The target was a DUF3168 domain-containing protein from Microbacteriaceae.

Target sequence: MRFADVEAAVIPFIKARAGGVTVSTKVPATRPATFVRAWANGGAAINRVLEDVQVTVDVWAPSQPAASALAATIRTAFLNDLQAAFPLVRGVSEVTRPYSQPDETSERYRATYSLRVRATRT

Starting nanobody, numbered sequentially along the chain: QVQLQESGGGLVQAGGSLRLSCAASGTLDNFVYMGWYRQAPGKEREFVATIWSTGSTSYADSVKGRFTISRDNAKNTVYLQMNSLKPEDTAVYYCAVLLLDITGPPYWGQGTQVTVSS

Structure prediction before any mutation:
């Protein structure tokens, strides 16, 4: 499968379903009060045409309840909408429910998903 | 719980303007964002504009520079000023509110139709 860049697919997907929130693969140098980091951080081939790609989503917000609410919205989008939005995604499963994992100075919620992706023939 | 009522939709010629309103019943003291999505026939609902509890705003690329979101805190109302309307803006426009106490999707209004004729 060529999801040539799983990160490039999920970033606009999250932005569109989470109120236009800032989403990137890295923590920005100038942090907005609310932003999301989403990146592919592991996985395994299943066979020659399928692989699982692990995607981690971190949500920062001005308060823990705001981060939790936004993380829950993104969770709903991943579990209900992602497969329909990207036909080469054959399945989505939750590796971890959103949980609080503050960093040094910020409120953050983290969730991890496994995306089963199919290679294209071409 | 929160109930949302949209108004201000209608028929307008291309290049015209409309102002949508969304009145929220109930208390919005602790919201994450308020905003607007739209859905054209046969298409997926898409993000239009949001105003965040911090006062920051977000816009879809397709509406930047033409649409402006604003909020009246005293009336628990969010507005969408839509200028330079195009036929591509034709859709049902839905108000959306994400509250701090939700563990699921945002609250949605019932929608208001906007039709832009050429």
């Amino acid at each position: 499968m060529r999801f040539a860049d799983v990160e490039a697919a999920v970033i606009p997907f999250i932005k569109a379903r989470a109120g236009g929130v800032t989403v990137s693969t890295k923590v920005p140098a100038t942090r907005p009060a609310t932003f999301v980091r989403a990146w592919a951080n592991g996985g395994a081939a299943i066979n020659r045409v399928l692989e699982d790609v692990q995607v981690t989503v971190d949500v920062w917000a001005p308060s823990q309840p705001a981060a939790s609410a936004l993380a829950a919205t993104i969770r709903t989008a991943f579990l209900n909408d992602l497969q329909a939005a990207f036909p080469l995604v054959r399945g989505v499963s939750e590796v971890t429910r959103p949980y609080s994992q503050p960093d040094e100075t910020s409120e953050r919620y983290r969730a991890t998903y496994s995306l089963r992706v199919r290679a294209t023939r071409t | 719980q929160v109930q949302l009522q949209e108004s201000g939709g209608g028929l307008v010629q291309a290049g015209g303007s409309l102002r949508l309103s969304c009145a929220a019943s109930g208390t919005l003291d602790n919201f994450v964002y308020m905003g607007w999505y739209r859905q054209a026939p046969g298409k997926e609902r898409e993000f239009v504009a949001t105003i965040w509890s911090t006062g920051s705003t977000s816009y879809a690329d397709s509406v930047k520079g033409r649409f402006t979101i604003s909020r009246d805190n005293a009336k628990n109302t969010v507005y969408l000023q839509m200028n330079s309307l195009k036929p591509e803006d034709t859709a049902v426009y839905y108000c959306a509110v994400l509250l701090l106490d939700i563990t699921g999707p945002p609250y949605w209004g019932q929608g208001t139709q906007v039709t832009v004729s050429s």

All structures and binding effects described here were predicted by computer rather than measured.

## Design 1: L98->I and P106->V

In a phrase, the prediction for L98->I with P106->V was "far worse". In the binder's CDR3, L98 had rested against target A69 and L70, while P106 grazed target T73. The variant could not be placed reliably, and either mutation might have been responsible. The starting sequence remained the working design.

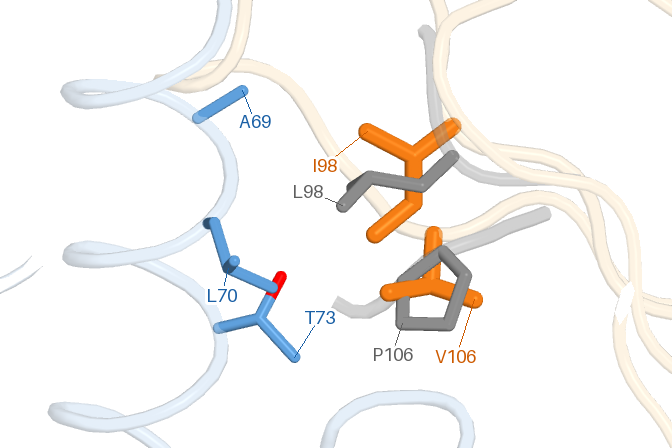
L98->I and P106->V laid onto the earlier pose near target A69, L70 and T73, with old side chains gray, new ones orange and target residues blue. In every panel, a dashed line is a polar contact in that particular model; the text follows the consensus of the predictions, so the two can differ.

## Design 2: T50->S

The binder with T50->S was expected to bind far less avidly than the working design. In CDR2, T50 had lain against target G19 and hydrogen-bonded to its backbone. Serine keeps the hydroxyl, yet no dependable pose emerged, suggesting that threonine's methyl group helped fill the space or orient the bond.

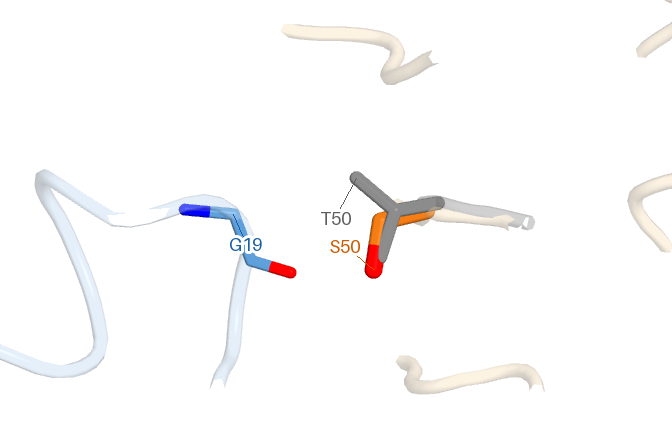
T50->S laid onto the earlier pose beside target G19.

## Design 3: P106->V

Predicted binding after P106->V alone deteriorated sharply. The binder's placement became uncertain, although P106 had only brushed target T73. Proline's ring may have mattered more for shaping CDR3 than for contact. This mutation could account for design 1, leaving the effect of L98->I unknown.

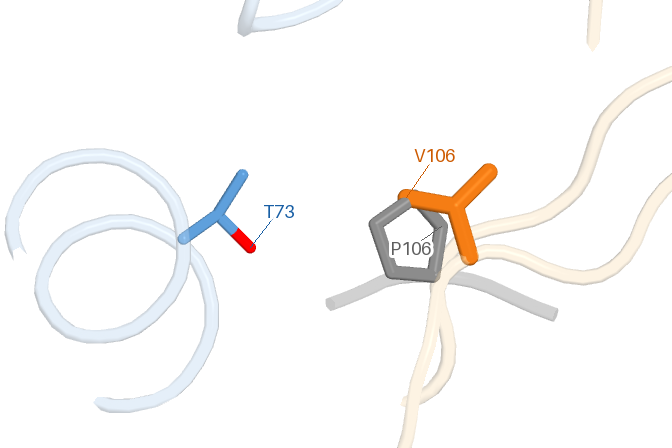
P106->V near target T73.

## Design 4: F31->Y and T103->S

When F31->Y and T103->S went into the binder, predicted affinity rose. Position 31 in CDR1 had no lasting target contact with either ring. In CDR3, the smaller S103 lightly touched target A72, where threonine had made no regular contact, and CDR2's W52 gained contact with target L70. The binder may have settled more snugly, but neither mutation could be credited alone. Both entered the working design.

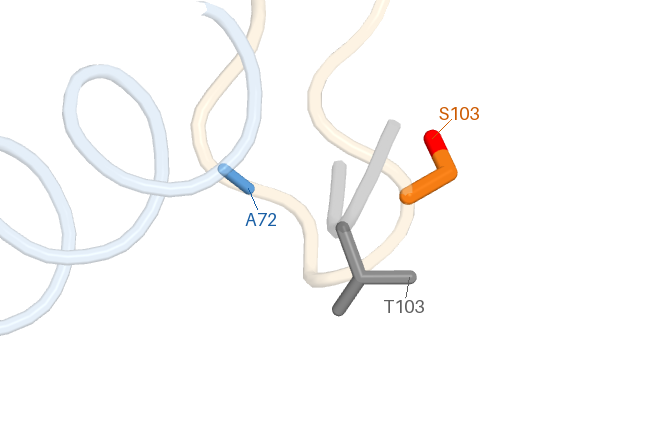
T103->S near target A72.

## Design 5: T54->F and S58->D

The computed verdict on T54->F with S58->D was "much worse". In CDR2, T54 had skimmed target A33 and P62, while S58 sat against target G20 and hydrogen-bonded to its backbone. No convincing pose remained. Phenylalanine may have been too bulky, or aspartate, which cannot normally donate a side-chain hydrogen bond, may have been a poor substitute for serine.

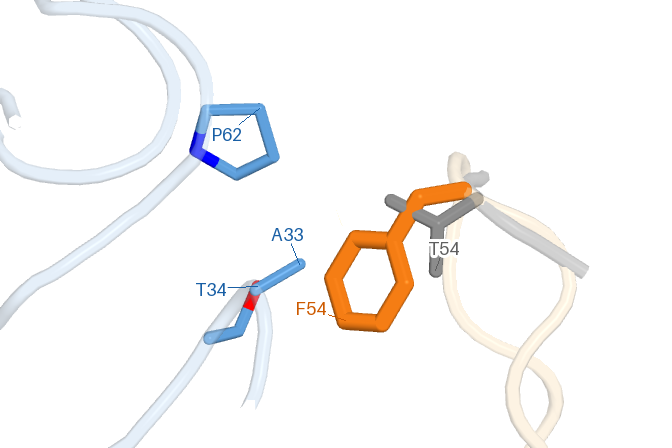
T54->F laid onto the earlier pose near target A33, T34 and P62.

## Design 6: D29->S

With D29->S, the binder was predicted to bind less avidly than the working design. This CDR1 mutation removed a negative charge, but neither residue touched the target consistently, so the contacts did not explain the loss. D29 stayed.

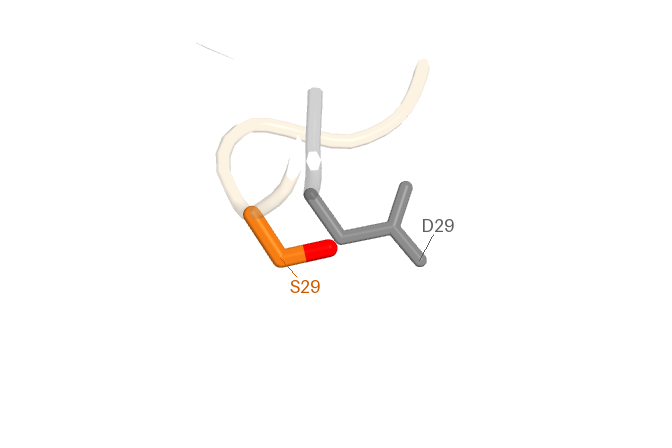
D29->S, with no target residue close enough to be drawn.

## Design 7: Y33->N and T50->S

Modelled binding after Y33->N and T50->S deteriorated greatly. Both Y33 in CDR1 and T50 had leaned on target G19, and with smaller side chains the binder had no well-defined placement. T50->S had already been damaging in the starting sequence, so the cost of losing the aromatic ring could not be separated.

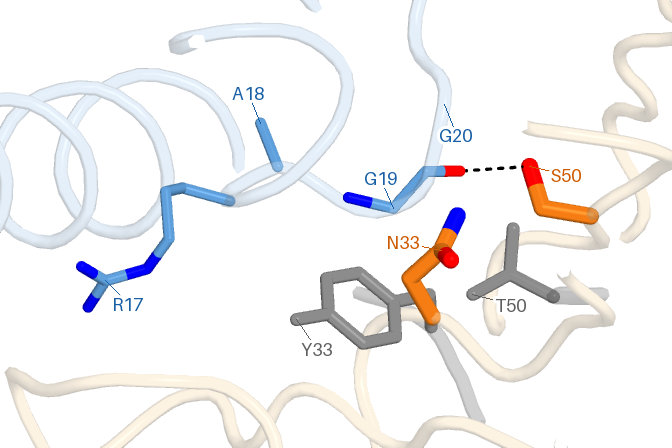
Y33->N and T50->S beside target R17, A18, G19 and G20.

## Design 8: W52->M and G104->K

Putting W52->M and G104->K into the binder made predicted affinity fall steeply. W52 had spanned target G19, V21, T34 and L70, and the backbone of G104 in CDR3 had hydrogen-bonded to target T73. The variant lacked a trustworthy pose. Flexible methionine may not have replaced the broad indole ring, or lysine may have disturbed a turn that needed glycine.

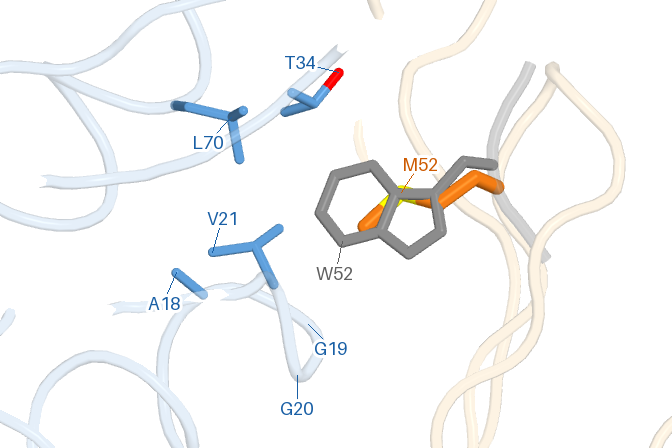
W52->M among target G19, V21, T34 and L70.

## Design 9: Y33->F and T54->S

Summed up briefly, Y33->F with T54->S was predicted to be far worse. Y33 had lain against target G19, and T54 at the edge of target A33 and P62. Removing only a hydroxyl and a methyl left the binding mode unresolved. The old contacts did not explain so large an effect or show which mutation caused it.

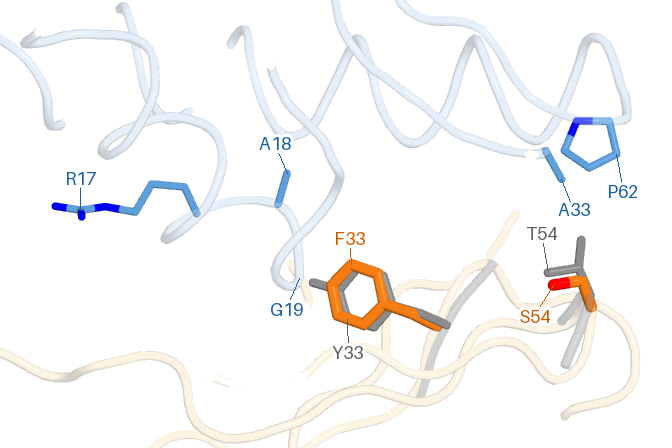
Y33->F and T54->S near target A18, G19, A33 and P62.

## Design 10: T50->N and D101->V

The binder carrying T50->N and D101->V was expected to bind much less avidly than the working design, and it could not be positioned with any certainty. Asparagine can hydrogen-bond, but its longer, flat amide may have fitted target G19 less well than threonine. D101 in CDR3 had no persistent target contact, although an indirect effect of replacing it remained possible.

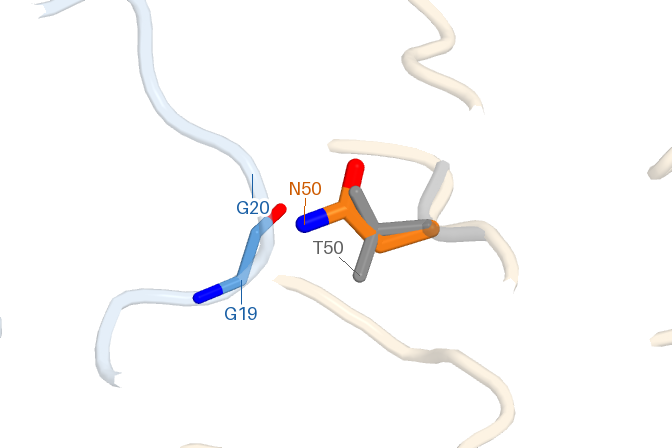
T50->N laid onto the earlier pose beside target G19 and G20.

## Design 11: T50->P and P105->T

After T50->P and P105->T, computed binding deteriorated severely, with no reliable pose. Proline lacked the hydroxyl available for bonding to target G19 and could have distorted the binder's strand. P105 in CDR3 had made no regular target contact, and its share in the loss was unknown.

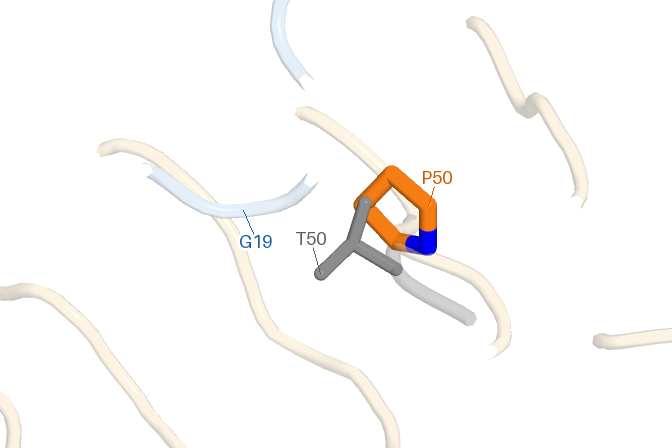
T50->P beside target G19.

## Design 12: T50->Y and G104->V

When T50->Y and G104->V were introduced, predicted affinity dropped a long way, and the binder's position was left in doubt. Tyrosine was probably too large for threonine's place against target G19. Branched valine might also have strained the backbone through which G104 bonded to target T73.

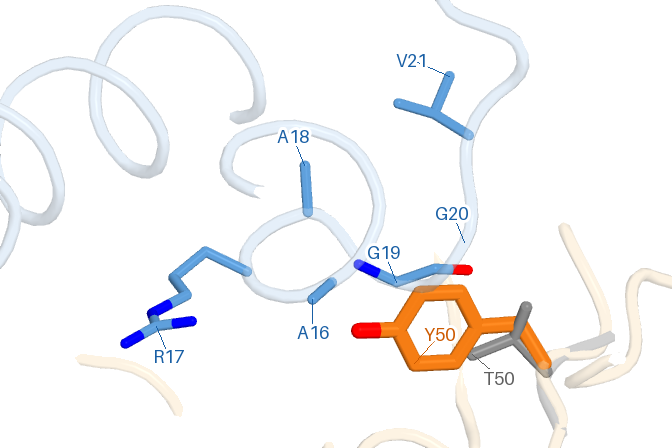
T50->Y laid onto the earlier pose beside the target stretch from A16 to V21.

## Design 13: P106->L

In a word, the prediction for P106->L was "worse". Leucine lost proline's light touch on target T73. Binder Y33 gained contact with target A18 and a hydrogen bond to the G19 backbone, but these did not compensate. Leucine was less damaging than valine had been in the starting sequence, yet both results suggested that CDR3 benefited from proline here, and P106 was retained.

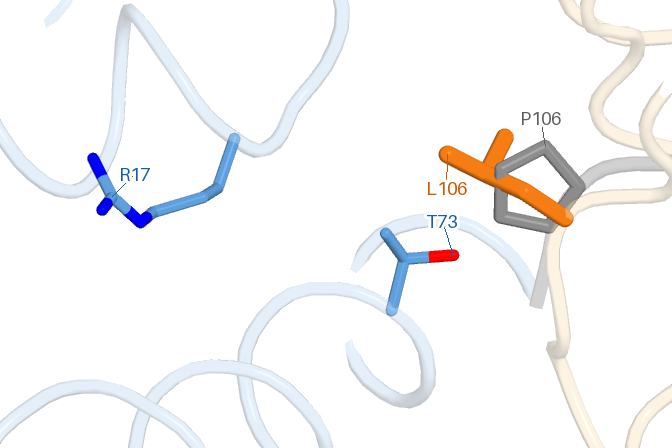
P106->L with target R17 and T73.

## Design 14: T54->D and L98->F

With T54->D and L98->F, the binder was predicted to bind far less avidly than the working design, and it found no credible pose. Aspartate brought a charge toward nonpolar target A33 and P62, while phenylalanine put a rigid ring where leucine had fitted against target A69 and L70. Either could have upset the fit.

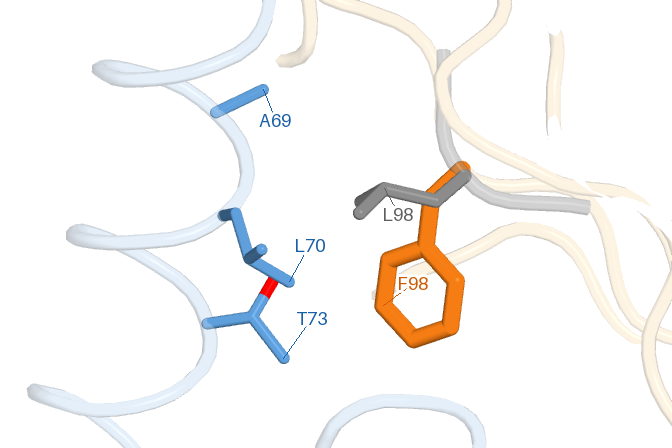
L98->F laid onto the earlier pose near target A69, L70 and T73.

## Design 15: P105->G

Predicted binding after P105->G improved greatly. Proline had made no sustained target contact, and glycine only grazed target T73, but its CDR3 neighbors gained more. I102 settled against target S68 and A72, and the G104 backbone formed a hydrogen bond to target T76. Added backbone freedom probably let the loop lie along the target helix. The mutation joined F31->Y and T103->S in the working design.

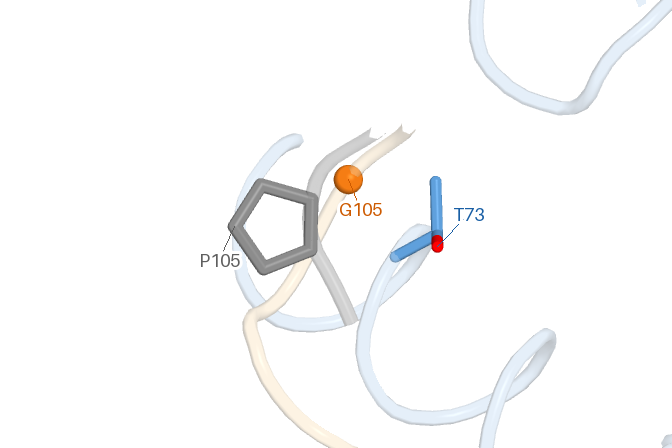
P105->G near target T73.

## Design 16: L98->R

When L98->R went into the binder, predicted affinity fell heavily. Leucine had been nestled against target L70. Arginine instead lay against target A69 and hydrogen-bonded to its backbone and to target T73, while binder I102 lost contact with target A72. The new polar bonds apparently could not repay the lost hydrophobic contacts and the cost of partly burying a charge. L98 stayed.

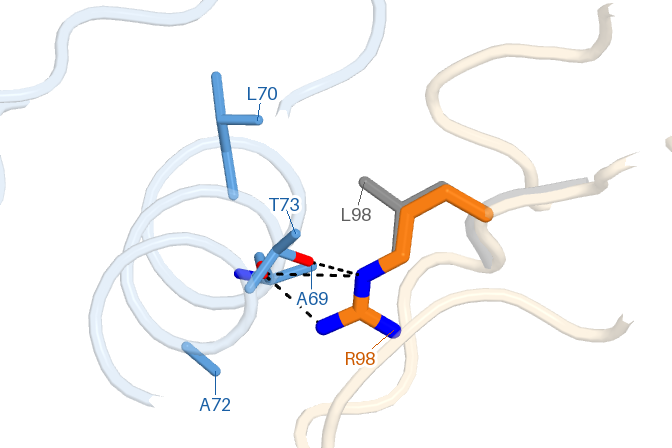
L98->R among target A69, L70, A72 and T73.

## Design 17: Y33->N and T54->V

The short verdict on Y33->N with T54->V was "far worse" in the prediction, with no settled binding mode. Asparagine removed the ring that had covered target G19, and valine kept threonine's shape near target A33 and P62 but lacked its hydroxyl. Neither position was ever changed alone, so the cause stayed open.

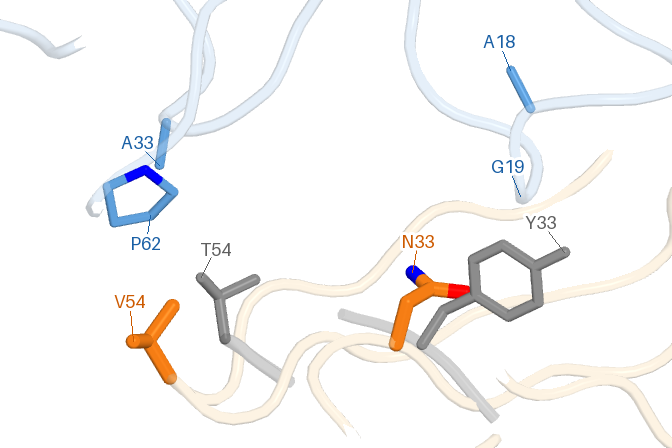
Y33->N and T54->V near target A18, G19, A33 and P62.

## The resulting design and what the target favored

The best overall was design 15, carrying F31->Y, T103->S and P105->G. It was predicted to bind far better than the start, and its interface was modelled with confidence.

Its sequence: QVQLQESGGGLVQAGGSLRLSCAASGTLDNYVYMGWYRQAPGKEREFVATIWSTGSTSYADSVKGRFTISRDNAKNTVYLQMNSLKPEDTAVYYCAVLLLDISGGPYWGQGTQVTVSS

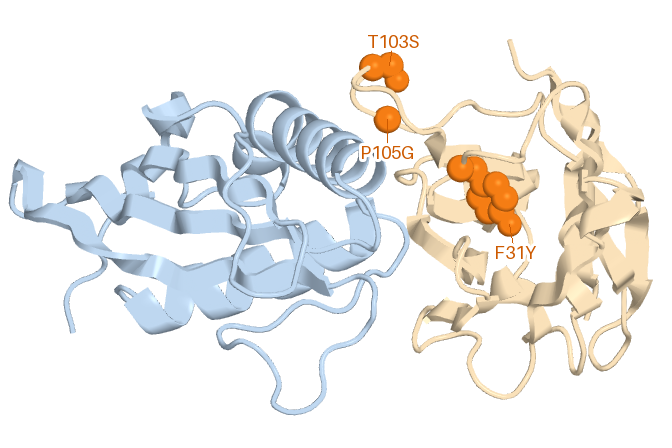
The whole final complex, with the target pale blue, the binder pale orange and side chains that differ from the start as orange spheres.

The predictions favored a close fit around the target's A16 to V21 stretch, where a helix gives way to a glycine-rich loop. Binder Y37, T50 and S58 hydrogen-bonded to its backbone, the rings of Y33, F47 and W52 covered it, and E44 formed a salt bridge with target R17. Position 50 appeared to need threonine's small, branched, hydroxyl-bearing side chain, since even serine fared poorly. Framework residues Y37, E44 and F47 were never varied, and Y33, W52, T54 and S58 were changed only in pairs, so the case for keeping them was less direct.

Along the target helix from P65 to T76, the predictions favored aliphatic side chains: binder V32 on A66, L100 on P65 and A66, L98 on L70, and I102 on S68 and A72. They also favored glycine at binder position 105, next to the G104 backbone bond to target T76, with proline kept at 106. They argued against arginine at 98, valine or leucine at 106 and serine at 29, and against treating extra hydrogen bonds as sufficient evidence of a better design.